Student: What is the target, and where does the binder sit?

Tutor: It is a response regulator from Alphaproteobacteria, or possibly one domain of it. The site spans helices and neighbouring loops, mixing hydrophobic and charged residues. All structures here are computed, and the outcomes are judged from those models rather than measured.

Student: The target sequence is: MTDVLSGRRILVVEDESLVAMLLETVLGDMGCDVVGPVSNIGDGLSAVAGEAALDAALLDVNVAGQEVFPIAEALQARGVPFVFSTGYGESGLPEHWRGHPTVQKPFTDTAIRDALMVAMDIRTA

The starting 65-residue minibinder is: SDERELMLRALRIAIRILKERGITRKSPEYEAIADEYLGQLKDLFPAYAEEAEAIFERRARENLN

Backbone model:
Amino acid sequence: MTDVLSGRRILVVEDESLVAMLLETVLGDMGCDVVGPVSNIGDGLSAVAGEAALDAALLDVNVAGQEVFPIAEALQARGVPFVFSTGYGESGLPEHWRGHPTVQKPFTDTAIRDALMVAMDIRTA
Amino acid sequence: SDERELMLRALRIAIRILKERGITRKSPEYEAIADEYLGQLKDLFPAYAEEAEAIFERRARENLN
Repeated sequence: MTDVLSGRRILVVEDESLVAMLLETVLGDMGCDVVGPVSNIGDGLSAVAGEAALDAALLDVNVAGQEVFPIAEALQARGVPFVFSTGYGESGLPEHWRGHPTVQKPFTDTAIRDALMVAMDIRTA
Repeated sequence: SDERELMLRALRIAIRILKERGITRKSPEYEAIADEYLGQLKDLFPAYAEEAEAIFERRARENLN
């Protein structure tokens, strides 16, 4: 029952409580340790700065009416891979983030796993 | 479909949260919280919005008394 993502520490940034809990359940079923979930930009930045071990992050593009990109920049500066979660696909991203691993809502377990694997450069055998 | 199955998981989680918080259909805060969760479900799974509402109401009736 070991998922390829088992044991990975995943930061989740999501402001809608039910969606955050769903993501926690989905990632937990894969054996991941969820950091957070955090529901605002400030808490997300604190998590990126303060967590000694982050394997990846899943970032909702709009968090509490603000865009998530400061957190994305902090993760990139730290070398932590991440995936955007969006309701508008890649066309809702600024041009310099287009092409970055993204999961469009409504999403599936498989889409989340696959996007995280791409972002983390993990290959299935 | 995988989307429908994820919607059903989300519904189960919503009812579980309400139950763990001790919220019943008679609770004064029920309508506001139920409307919030249904709104989130409908936004996340728009293709299943009517089904999600019907299932949510049935499960609340069965579990939140």

What does Leu44→Trp do in the binder's second helix?

Tutor: The predicted effect is neutral, so the parent, meaning the best design so far, stays. Leucine rests against target Lys105 and Phe107, and tryptophan also reaches Val19 and Leu22. Binder Pro46 gains target Tyr88, but binder Leu6 loses Phe107, so the changes may cancel.

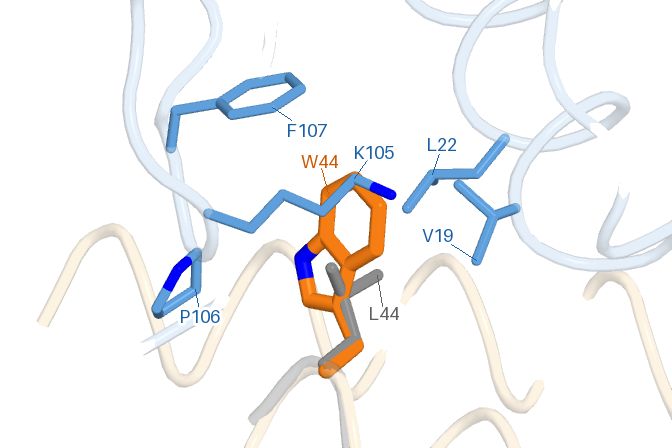
Leu44→Trp near target Val19, Leu22, Lys105 and Phe107, with the old side chain gray, the new one orange and target residues blue. In every panel, a dashed line is a polar contact in that particular model; the text follows the consensus of the predictions, so the two can differ.

Student: And Ile13→Val, in the first helix?

Tutor: Predicted binding is about the same, and isoleucine stays. It touches target Leu18, Met21, Leu22 and Thr25, while valine keeps only Leu18. Apparently the extra reach adds little.

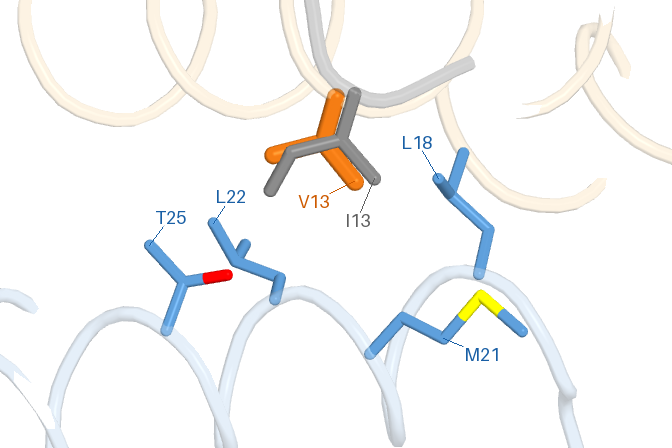
Ile13→Val beside target Leu18, Met21, Leu22 and Thr25.

Student: What about Asp43→Lys, in the second helix?

Tutor: This variant is predicted to bind more tightly and becomes the parent. Aspartate puts a negative charge near target Glu16, whereas lysine forms a salt bridge with it. Turning repulsion into attraction probably explains the gain, even though binder Ile13 loses target Thr25.

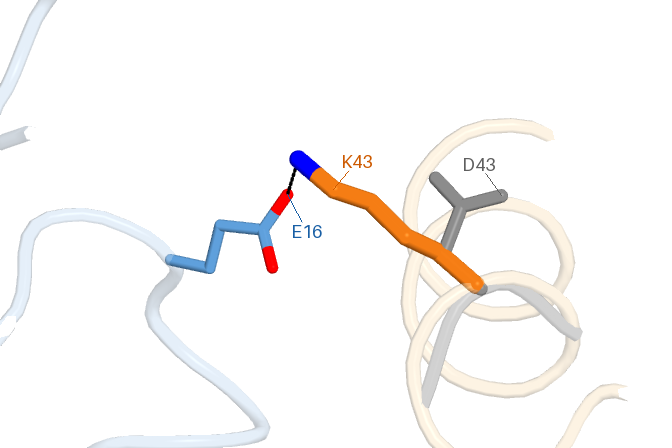
Asp43→Lys beside target Glu16.

Student: How do Asp2→Asn and Ile13→Gly fare together?

Tutor: The predicted effect is strongly negative, and neither is kept. At the start of the first helix, asparagine loses aspartate's faint contact with target Thr108. Glycine gives up isoleucine's packing against target Leu18 and Leu22 and only grazes Met21. It also tends to destabilize helices, which could explain why valine is tolerated here, though this trial cannot separate the two swaps.

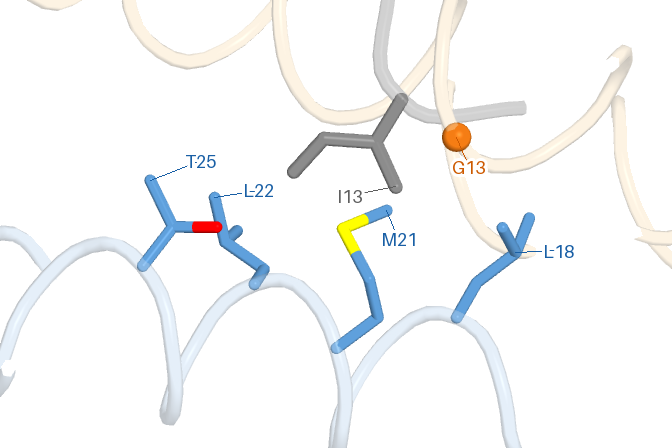
Ile13→Gly among target Leu18, Met21, Leu22 and Thr25.

Student: What of Asp2→Glu with Leu41→Ala?

Tutor: The predicted effect is positive, and both enter the parent. The longer glutamate lies against target Thr108 and hydrogen-bonds to the side chain and backbone of Thr110, despite nearing the like charge of Asp109. In the second helix, alanine gives up most of leucine's contact with target Leu18, while binder Tyr37 gains Leu18 and binder Phe45 gains target Pro106. The hydrogen bonds, the repacking or both could be responsible.

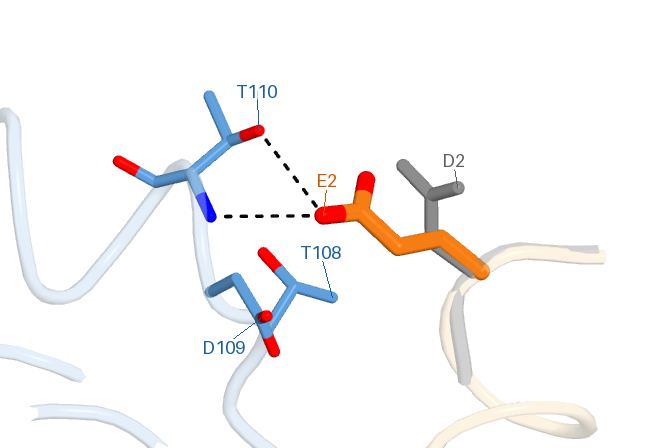
Asp2→Glu near target Thr108, Asp109 and Thr110.

Student: And Leu6→Trp with Gln40→Arg?

Tutor: The pair is predicted to bind far more weakly and is dropped. In the parent, first-helix Leu6 meets target Leu22, Phe107 and Thr108. Second-helix Gln40 lies against target Glu16 and Leu18 and hydrogen-bonds to the backbone of Ser17 and Leu18. The variant cannot be placed reliably, so its contacts are unknown, but either larger side chain might crowd the interface.

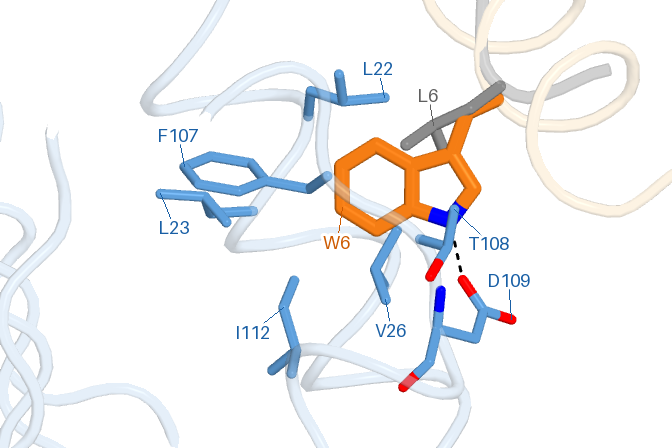
Leu6→Trp near target Leu22, Val26, Phe107 and Thr108.

Student: What happens with Arg9→Lys and Leu44→Phe?

Tutor: Their predicted effect is negative, so the parent stands. In the first helix, lysine retains arginine's salt bridges to target Asp29 and Asp109 and adds contact with Leu22. Phenylalanine touches target Val19, Lys105 and Phe107, just as leucine does in this parent. Binder Glu2 is even relieved of its closeness to Asp109, so the contacts do not explain the decline.

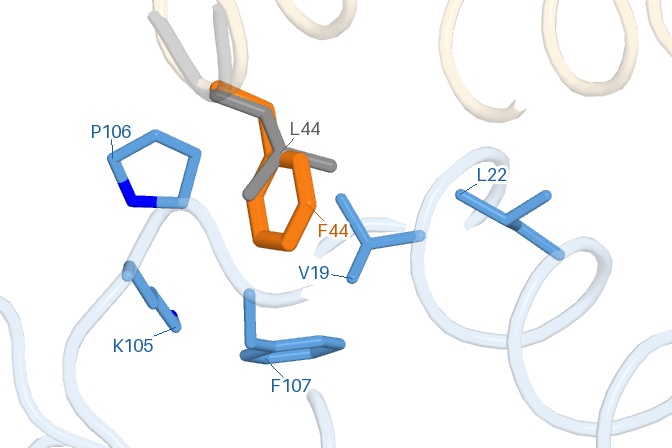
Leu44→Phe beside target Val19, Lys105 and Phe107.

Student: How about Leu6→Asn and Ile17→Ser, both in the first helix?

Tutor: This design is predicted to bind more tightly, and both swaps carry forward. Asparagine trades leucine's packing for hydrogen bonds to target Asp109 and the backbone of Phe107. Serine touches target Met21, as isoleucine does. Binder Pro46 gains target Tyr88, while binder Arg9, Ala10 and Leu44 lose target Asp29, Leu22 and Val19, respectively. A small amide plausibly suits the polar groups along the target's loop, but its share of the gain is not isolated.

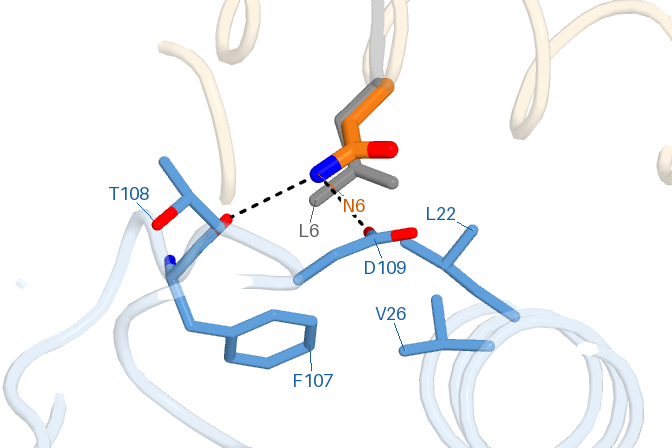
Leu6→Asn near target Leu22, Phe107, Thr108 and Asp109.

Student: What do Ala14→Trp and Tyr37→Asn do?

Tutor: They have a large negative predicted effect and are set aside. In the first helix, tryptophan keeps alanine's contact with target Leu18 and adds a hydrogen bond to its backbone. In the second, asparagine touches Leu18 where tyrosine touches target Met21. Binder Ile13 loses target Leu18 and Leu22, although other contacts form elsewhere. Added bulk, the missing tyrosine ring or both may disturb this hydrophobic patch.

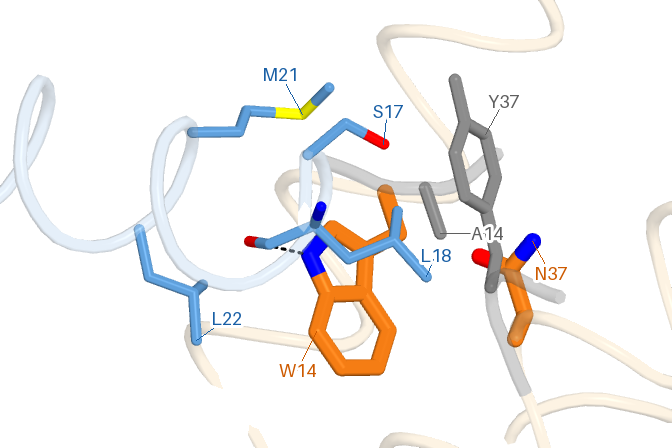
Ala14→Trp and Tyr37→Asn around target Ser17, Leu18, Met21 and Leu22.

Student: And Lys43→Arg alone?

Tutor: Predicted binding is essentially unchanged, and lysine stays. Both form a salt bridge with target Glu16, suggesting that the positive charge matters more than its shape.

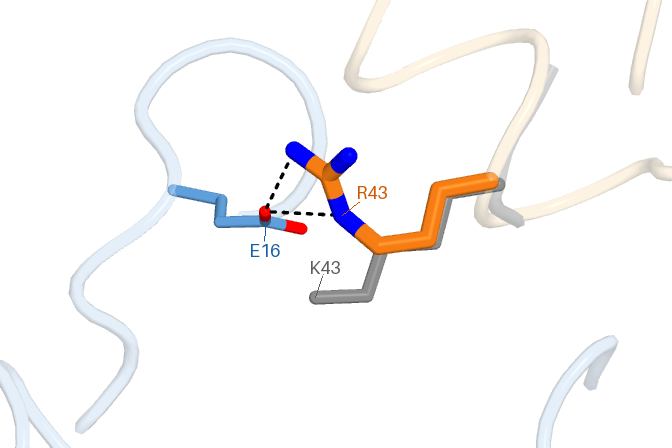
Lys43→Arg beside target Glu16.

Student: What comes of Arg9→Gly with Gln40→His?

Tutor: The variant is predicted to bind much more weakly and is not kept. The parent's Arg9 rests on target Leu22 and Thr25 and pairs with Asp109, while its Gln40 hydrogen-bonds to the backbone of target Leu18. No dependable arrangement emerges for the variant. Glycine may loosen the helix, and histidine may miss that hydrogen bond.

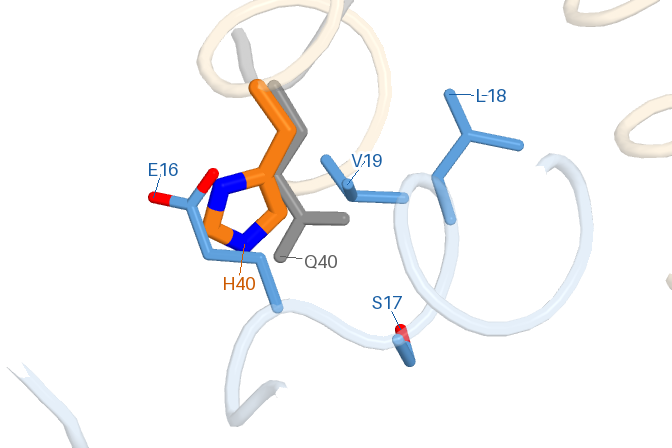
Gln40→His, laid onto the parent's pose, near target Glu16, Ser17, Leu18 and Val19.

Student: And Arg9→Trp with Gln40→Lys?

Tutor: Again the predicted effect is strongly negative, leaving the parent in place. Tryptophan removes the charge that pairs with target Asp109, and lysine replaces the amide that bonds to target Leu18. The modelled complex is too uncertain to show what either does instead.

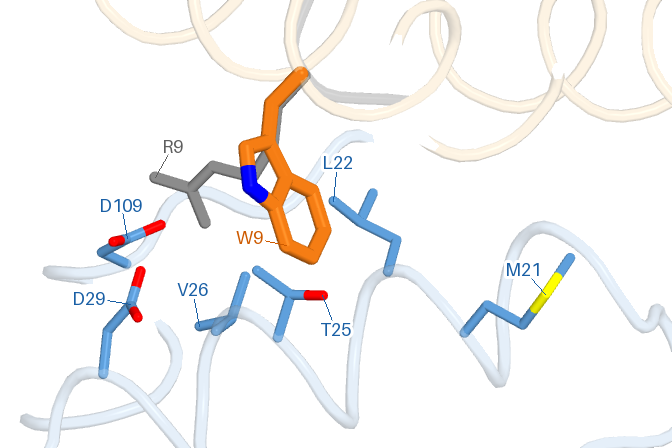
Arg9→Trp, laid onto the parent's pose, near target Leu22, Thr25, Asp29 and Asp109.

Student: How does Gln40→Val fare with Ala41→Leu?

Tutor: This pair is predicted to bind far more weakly, so neither stays. Valine still touches target Leu18 but loses the backbone hydrogen bond and the contact with Glu16. Leucine restores fuller packing against Leu18. Meanwhile, binder Lys43 loses its salt bridge and binder Phe45 loses target Leu22. Since earlier parents carry Leu41, losing glutamine seems the likelier cause, though both may contribute.

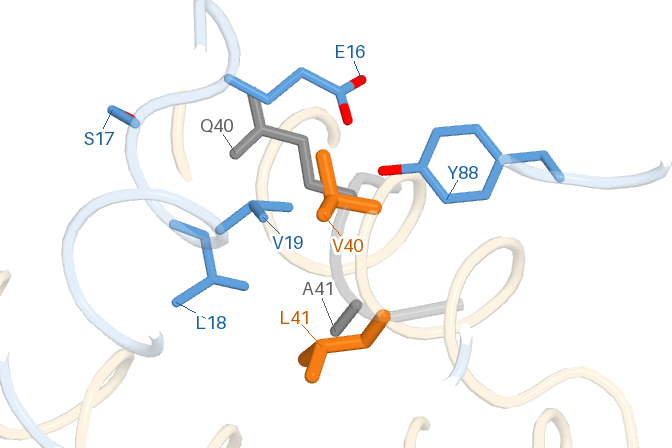
Gln40→Val and Ala41→Leu near target Glu16, Ser17, Leu18 and Val19.

Student: What about Phe45→Ala, in the loop after the second helix?

Tutor: The predicted effect is large and negative, and phenylalanine stays. Its ring touches target Leu22 and Pro106, whereas alanine makes no lasting contact. Binder Leu44 and Pro46 also lose target Lys105 and Tyr88, respectively, among other shifts. The ring probably bridges the target's helix and loop while positioning its own neighbours.

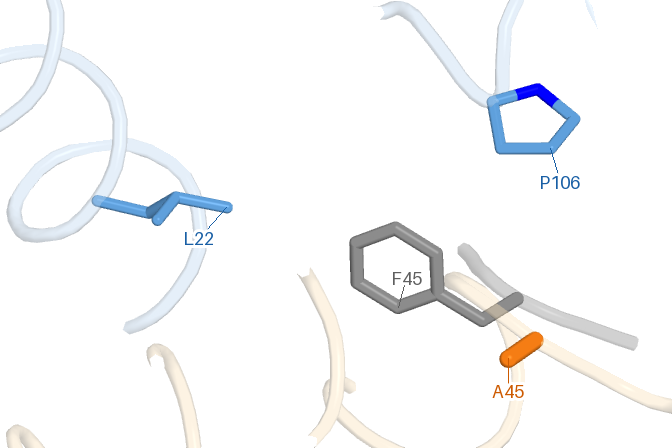
Phe45→Ala beside target Leu22 and Pro106.

Student: And Arg9→Ser with Ala54→Lys?

Tutor: The predicted effect is neutral, so the parent is retained. Serine only brushes target Leu22, giving up arginine's contact with Thr25 and its salt bridge to Asp109. Binder position 54, in the third helix, has no steady target contact either way. Unless lysine compensates indirectly, Arg9 looks dispensable, which casts more suspicion on losing Gln40 in the trials that change both.

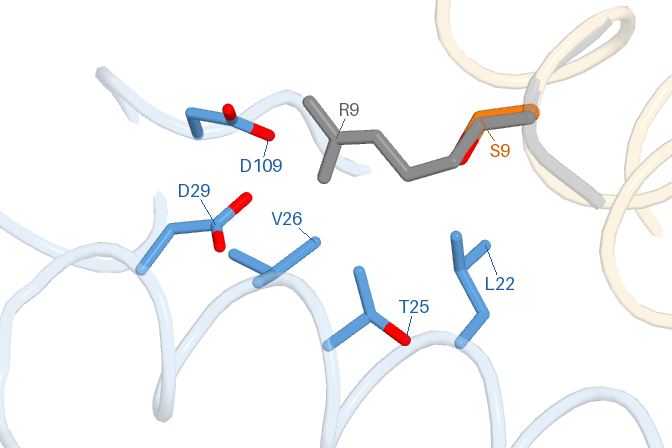
Arg9→Ser near target Leu22, Thr25, Asp29 and Asp109.

Student: What follows from Ile13→Trp and Leu44→Met?

Tutor: The design is predicted to bind much more weakly and is dropped. Tryptophan keeps target Leu18 and Met21 but loses Leu22 and Thr25, and binder Ser17 and Tyr37 both lose Met21. Methionine leaves target Lys105 and Phe107 for Leu18, Val19 and Leu22. Crowding near Met21 or a poorer hold on the target's loop could be responsible.

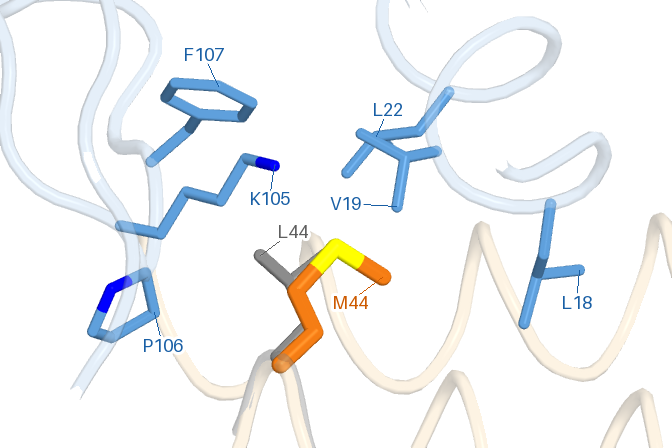
Leu44→Met among target Leu18, Val19, Leu22, Lys105 and Phe107.

Student: And Tyr37→Glu with Lys43→Arg?

Tutor: Here the predicted effect is negative, and the parent stays. Glutamate loses tyrosine's contact with target Met21 and only skims Ser17 and Leu18, while arginine keeps the bridge to target Glu16. Because Lys43→Arg alone is neutral, Tyr37→Glu is the likely cause, perhaps because a charge suits this hydrophobic patch less than a ring does.

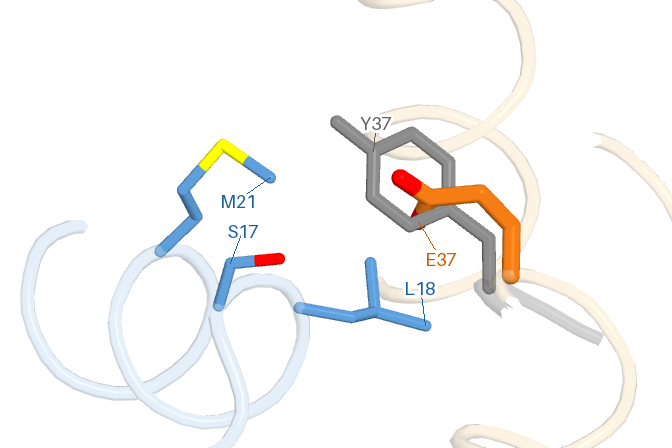
Tyr37→Glu near target Ser17, Leu18 and Met21.

Student: Which design ranks highest overall?

Tutor: The one carrying Asp2→Glu, Leu6→Asn, Ile17→Ser, Leu41→Ala and Asp43→Lys. It is predicted to bind far more tightly than the start, with a confidently modelled interface.

Its sequence is: SEERENMLRALRIAIRSLKERGITRKSPEYEAIADEYLGQAKKLFPAYAEEAEAIFERRARENLN

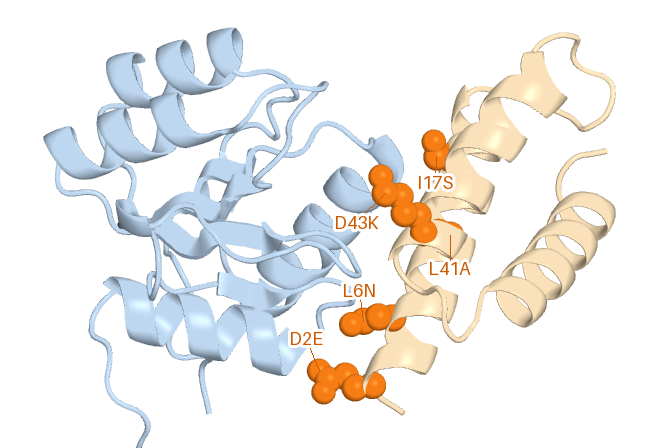
The whole final complex, with the target pale blue, the binder pale orange and side chains that differ from the start as orange spheres.

Student: So what does this target want from a binder?

Tutor: The predictions favor hydrophobic cover over target Leu18, Met21, Leu22 and the nearby loop. On the binder, that means aromatic rings at Phe45 and probably Tyr37, a modest branched side chain at position 13, and leucine at 44, where tryptophan is also tolerated.

Around that patch, they favor a positive charge at binder position 43 facing target Glu16, and Gln40 bonding to the backbone of target Leu18. Every variant replacing Gln40 fares far worse, though each includes a second swap. Binder Glu2 and Asn6 add hydrogen bonds along target Phe107 to Thr110, each as part of a favorable pair of swaps.

The predictions disfavor acidic residues at binder positions 43 and probably 37, and trimming Phe45 to alanine. With less certainty, since those swaps come in pairs, they also argue against glycine at 13 and tryptophan at 6, 13 or 14.